# Substitutions in a minibinder against a Theileria orientalis proteasome regulatory protein

The target is a proteasome regulatory protein from Theileria orientalis, possibly a single domain of it.

Target sequence: MAEILELDKKRKNIELEMEALIDYLHSDECKNVGLKGALVDNEEFPRDDIDIYAVRKARGRVTCLKNDYDKLTEEIERKLHELHSEYRKNNAV

Starting binder sequence: MREAAERELERLLKEYKRAFSELLRIPVMGPTPADERRVEEILKQLERLVSEIRKVSPRAGRRLEKVVRRISRKEAARAR

Here is the predicted structure of the unmutated complex.
């Protein structure tokens, strides 16, 4: 039980970081480019109104965090299933 | 005469856009050693293109140079 709570705490911390990165990507500093906005202008030249490297790095970090979040979710679900199975077995009598 | 300079500028800008587009496809997070070598190659290509663009259109060249130099500084800092 305590182990599941620690994994959930890690998952919540990942959510907070992802939220902060997405907020940064939708900020005035990034011109609301978000996760999928263009990094080039209408003439396909690199935008000079945003920090393209910082945006690419933030987007990459979000992808890494989403993968970590999914792995933690799978581990939590597996441990919960094991816990519920053991609880039912112990109370079947 | 002016048409030739305009065609040369358009050719150089097209090459810059292609090279920059390739750069954008290389991961910033978790690059392989081959990715890092490719980034270095592309940045050198972009620097050469900027030098040529500056000769034909100094204003366009300076604008495009700022982008390349910013990325080069960030890549150098990451390697440290």
């Amino acid at each position: 039980m305590a182990e599941i709570l620690e994994l959930d705490k890690k998952r919540k911390n990942i959510e907070l970081e992802m939220e902060a990165l997405i907020d940064y990507l939708h900020s005035d500093e990034c011109k609301n480019v978000g996760l999928k906005g263009a990094l080039v202008d209408n003439e396909e030249f690199p935008r000079d109104d945003i920090d393209i490297y910082a945006v690419r790095k933030a987007r990459g970090r979000v992808t890494c965090l989403k993968n970590d979040y999914d792995k933690l979710t799978e581990e939590i679900e597996r441990k919960l299933h094991e816990l519920h199975s053991e609880y039912r077995k112990n109370n079947a009598v | 005469m002016r048409e030739a300079a305009e065609r040369e500028l358009e050719r150089l800008l097209k090459e810059y856009k292609r090279a920059f587009s390739e750069l954008l496809r290389i991961p910033v997070m978790g690059p392989t050693p081959a990715d890092e070598r490719r980034v270095e190659e592309i940045l050198k290509q972009l620097e050469r293109l900027v030098s040529e663009i500056r000769k034909v259109s100094p204003r366009a060249g300076r604008r495009l140079e700022k982008v390349v130099r910013r990325i080069s500084r960030k890549e150098a800092a990451r390697a440290r």

All structures and binding outcomes described here are computed, and none comes from a measurement.

## Binder helix 1 and the target loop around F45

Round 1 makes L13E in the binder's first helix, for a predicted gain in affinity. Leucine packs against target F45, and glutamate does the same, so the contacts do not explain the gain. Glutamate may offer its methylene groups to the ring while leaving its charge in water. L13E is carried forward.

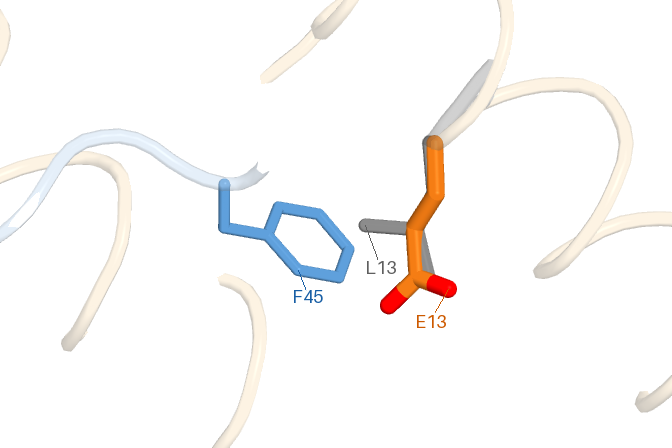
L13E beside target F45, with the old side chain in gray, the new one in orange and target residues in blue. The close-ups each come from a single predicted structure, whose polar contacts are dashed; the text goes by what most predictions agree on, which may be fewer bonds.

In round 2, F20M is expected to reduce affinity sharply. Binder F20 rests on target P46 and I52, whereas the methionine variant yields no reliable bound structure. A flexible chain may be a poor replacement for a flat ring on this nonpolar patch.

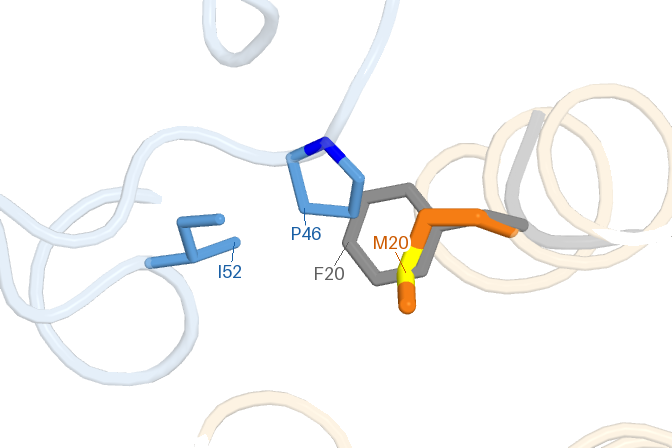
F20M laid onto the earlier design's pose, with target P46 and I52.

With K17S, round 3 comes out far behind in the prediction. Binder K17 lies along target E44 and F45 and hydrogen-bonds to the backbone of E43. The variant cannot be placed with confidence, plausibly because serine lacks both the reach and the positive charge that suit this acidic loop.

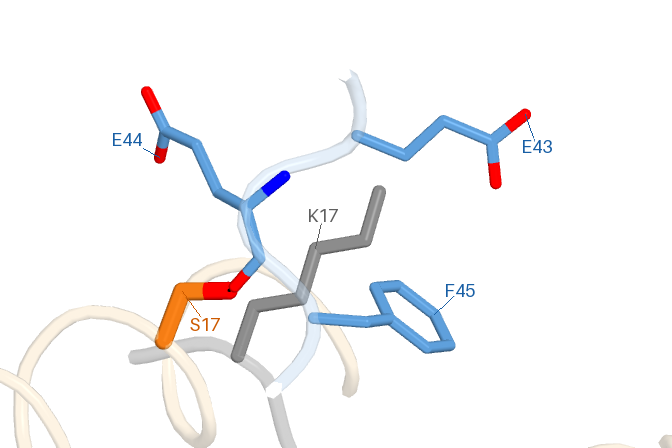
K17S with target E43, E44 and F45.

## The target helix bearing Y53 and R56

Round 4 tests R78K in the binder's third helix, and predicted binding is essentially unchanged. Both side chains only graze target Y53, so the exchange has little to act on. The best design so far keeps R78.

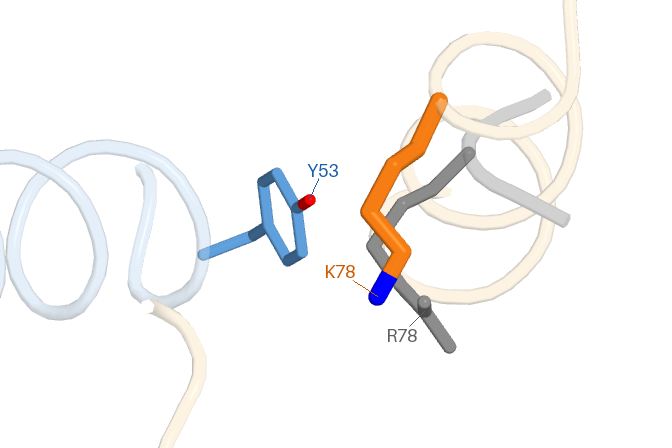
R78K near target Y53.

V28Y, in round 5, brings a large predicted loss. Valine in the binder's loop nestles against target Y53, R56 and K57. The tyrosine variant has no dependable pose, which suggests that the ring is too bulky for this spot.

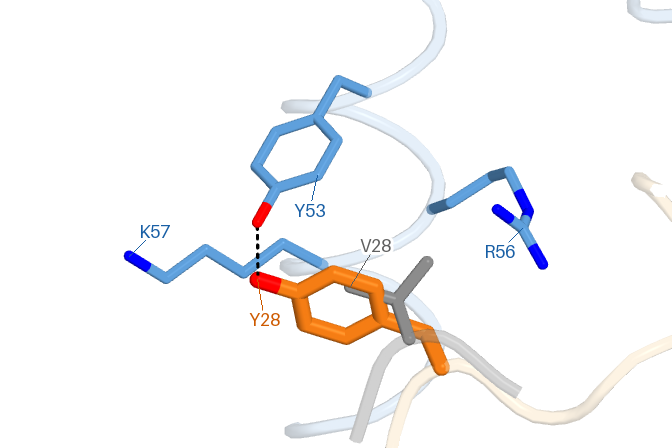
V28Y with target Y53, R56 and K57.

Round 6 introduces P27L, and the modelled interface deteriorates severely, leaving no trustworthy complex. Binder P27 has no lasting contact with the target, so the cause is probably indirect. Proline restricts the backbone and may shape the loop so that binder I26 can make its backbone hydrogen bond to target R56 and binder V28 can pack.

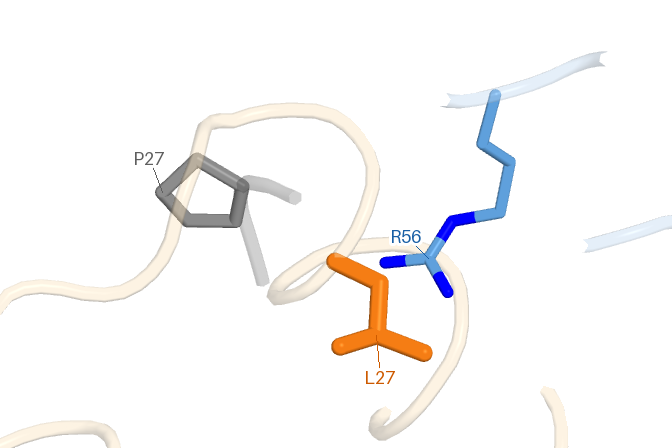
P27L laid onto the earlier design's pose, near target R56.

## Binder helix 3 and the target's acidic loop

The binder substitution A60L in round 7 is expected to enhance affinity. Alanine makes no consistent target contact, but leucine reaches target F45, adding nonpolar surface against the ring. Nearby, binder R63 now forms salt bridges with target D41 and D48 and a hydrogen bond to the backbone of P46. The added packing may help seat this helix against the target loop. L60 joins E13 in the best design so far.

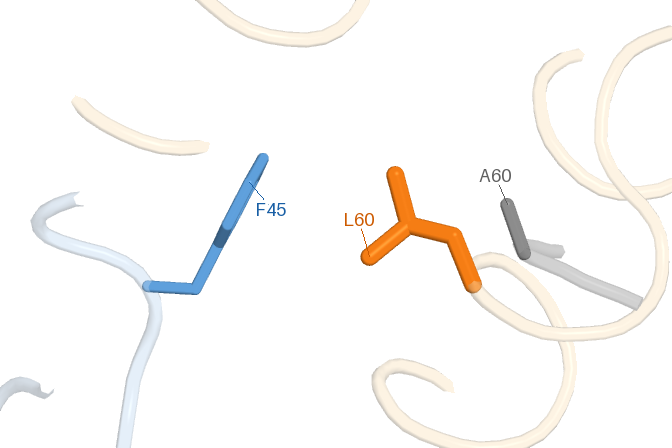
A60L beside target F45.

In round 8, R63I is predicted to bind much worse. Arginine's salt bridges to target D41 and D48 and its hydrogen bond to P46 give way to a glancing contact with D48, and binder R70 no longer packs on target D51. A short, uncharged side chain has little to offer these carboxylates.

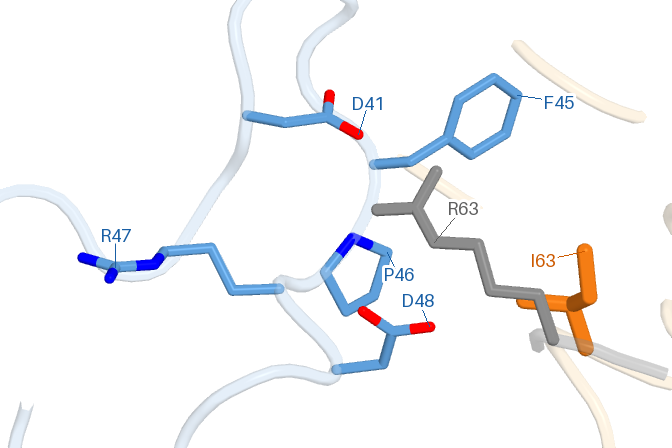
R63I with target D41, F45, P46, R47 and D48.

## The binder loop and target K57

Round 9 repeats V28Y, now with L60 present, and again comes out far behind in the prediction. This time a bound structure is available: tyrosine keeps target Y53 and K57 but loses valine's contact with R56. Binder M29 gains target C64, while binder V67 loses target D48. These changes suggest that the larger ring shifts the binder on the target.

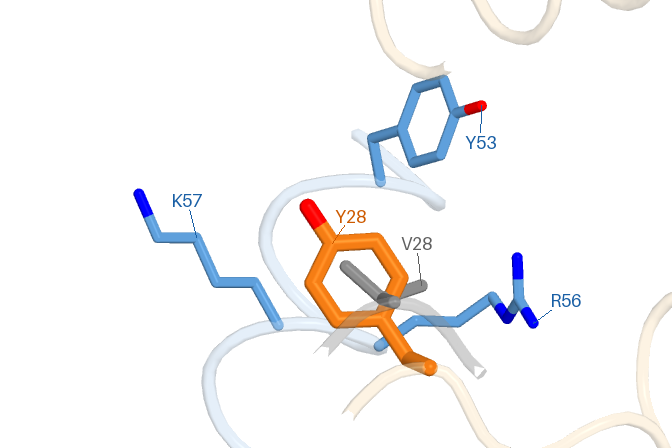
V28Y with target Y53, R56 and K57.

The modelled interface improves with M29V in round 10. Methionine touches target K57, G60 and R61, while valine keeps only K57 and G60, so added contact is not the explanation. A short, branched side chain may steady the loop and lose less freedom on binding. V29 is retained.

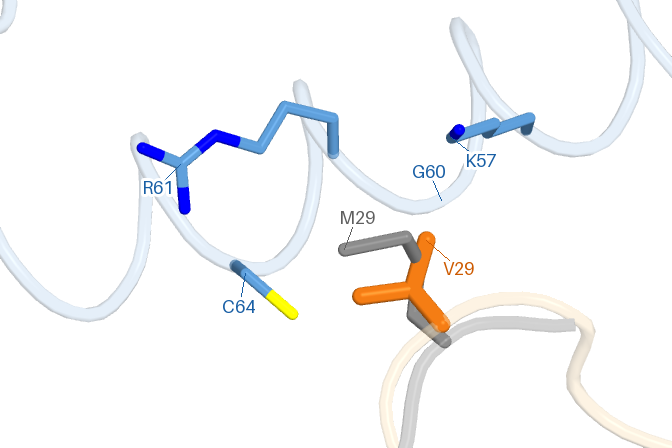
M29V with target K57, G60, R61 and C64.

## The surface from target F45 to Y53

Round 11 reverses a binder charge with R63E, for a predicted loss. Glutamate keeps none of arginine's contacts with target D41, P46 and D48, and is probably repelled by the aspartates. Farther along the helix, binder V67 and R70 lose their packing on target D48 and D51, respectively.

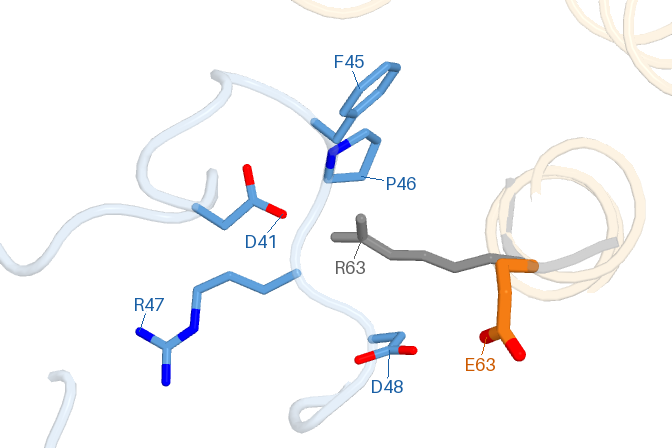
R63E with target D41, F45, P46, R47 and D48.

F20I, in round 12, is expected to reduce affinity greatly. The ring's contacts with target P46 and I52 cannot be compared with isoleucine's, since the variant's placement is uncertain. Isoleucine is also hydrophobic, so shape and reach appear to matter as well.

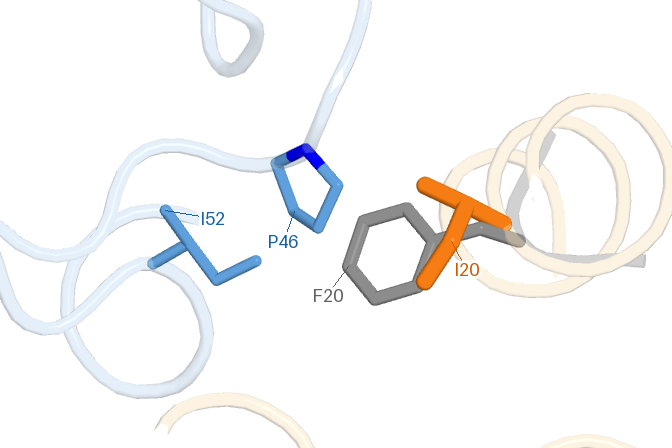
F20I with target P46 and I52.

In round 13, R63W is predicted to bind worse. Tryptophan packs against target F45, P46 and D48 and hydrogen-bonds to D48, and binder F20 picks up target V40. However, arginine's salt bridges and backbone hydrogen bond disappear, as does the packing of binder V67, R70 and I71 on target D48, D51 and Y53, respectively. Aromatic surface apparently cannot make up for the positive charge.

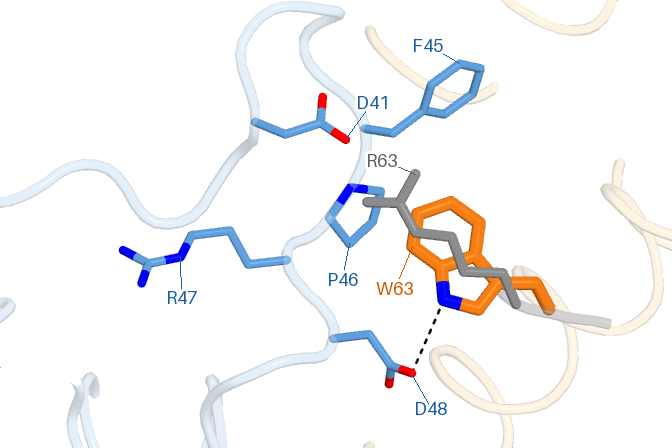
R63W with target D41, F45, P46, R47 and D48.

Round 14 tries the binder substitution L60I, and the modelled interface deteriorates. Isoleucine fails to hold leucine's contact with target F45, and binder R63 loses its packing on target D48. The two side chains are isomers, but isoleucine branches nearer the backbone, which probably leaves its bulk short of the ring.

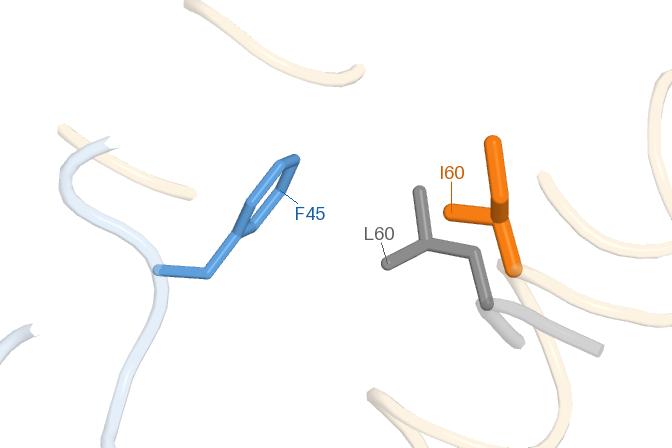
L60I near target F45.

A large predicted loss follows F20R in round 15. No convincing complex emerges once arginine replaces the ring lying on target P46 and I52. Burying a charge against these nonpolar residues would likely be costly.

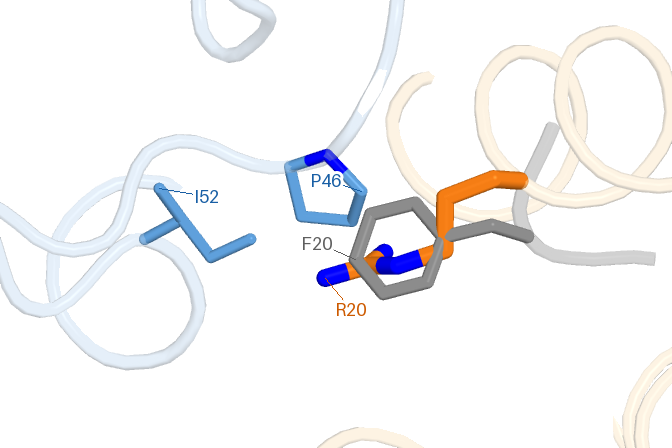
F20R with target P46 and I52.

Round 16 returns to F20M, now with L60 and V29 present, and it comes out behind in the prediction, though by less than in round 2. Methionine keeps target P46 but loses I52. Together with the isoleucine and arginine variants, this suggests that phenylalanine's broad ring is what spans the patch.

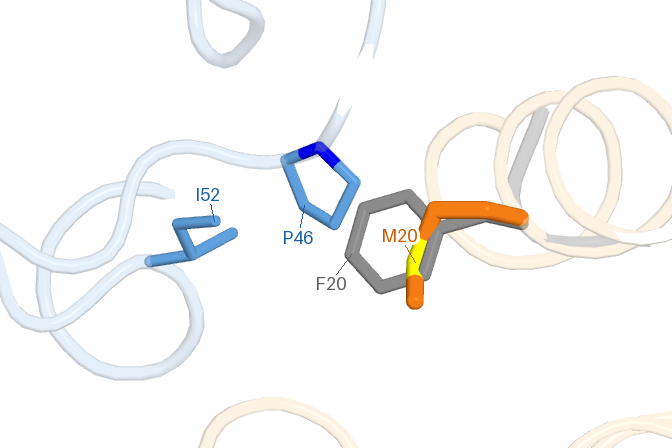
F20M with target P46 and I52.

In round 17, Y16F in the binder's first helix is expected to enhance affinity. Both rings pack on target P46, while binder I71 and E75 lose contact with target Y53, so the contacts give no clear reason for the gain. The tyrosine hydroxyl makes no hydrogen bond to the target, and removing it may avoid burying an unpaired polar group. F16 is carried forward.

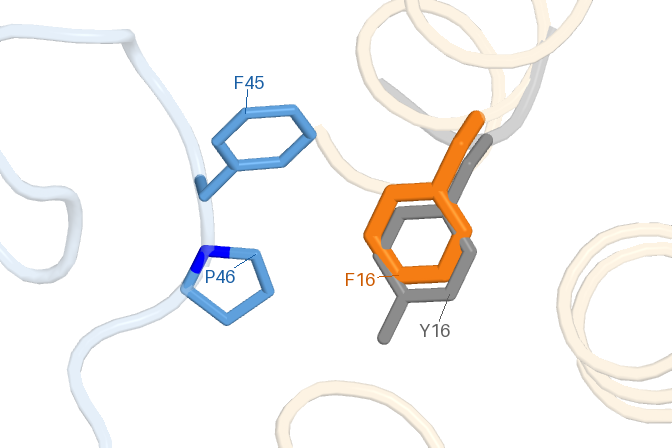
Y16F with target F45 and P46.

K74R, in round 18, leaves predicted affinity about level. Arginine preserves lysine's salt bridge with target D51 and its packing on Y53, but not its packing on D51. Elsewhere, the backbone of binder L24 gains a hydrogen bond to target R56. Either positive side chain seems adequate, and K74 stays.

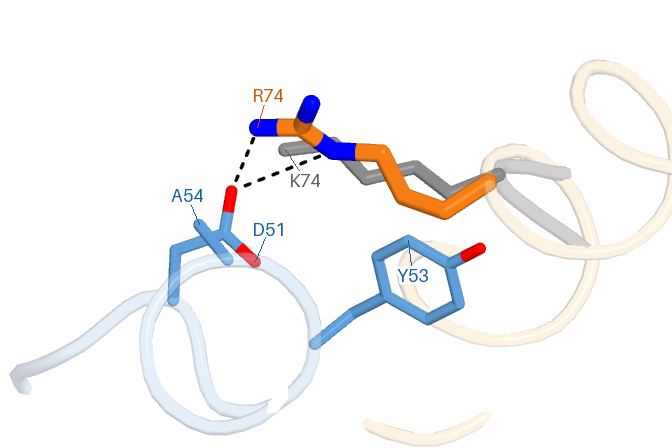
K74R with target D51, Y53 and A54.

## The resulting interface

The best design overall combines L13E, Y16F, M29V and A60L. It is predicted to bind far better than the starting design, and its interface is modelled with confidence.

Final binder sequence: MREAAERELERLEKEFKRAFSELLRIPVVGPTPADERRVEEILKQLERLVSEIRKVSPRLGRRLEKVVRRISRKEAARAR

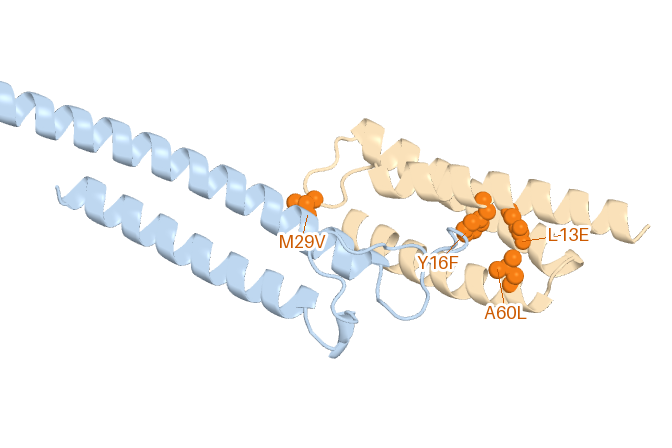
The whole final complex, with the target in pale blue, the binder in pale orange and the side chains that differ from the start as orange spheres.

The predictions favor close nonpolar packing around target F45 and P46. This calls for phenylalanine at binder positions 16 and 20, with F20 also reaching target V40 and I52, and for leucine rather than alanine or isoleucine at binder position 60. Binder L64 and V67 add to this packing, although neither is varied. At binder position 13, glutamate is preferred to leucine.

Around that patch, the predictions favor long, positively charged side chains facing the target's acidic residues: binder K17 along target E43 and E44, R63 at D41 and D48, and R70 and lysine or arginine at position 74 beside D51. Against the target helix, they favor a binder loop with P27 and compact valines at 28 and 29, with the backbones of binder L23 and I26 hydrogen-bonded to target R56.

The changes to avoid, as modelled, are shortening binder K17 to serine, replacing the F20 ring with an aliphatic or charged chain, exchanging P27 for leucine, placing a bulky ring at position 28, and removing or reversing the charge of R63.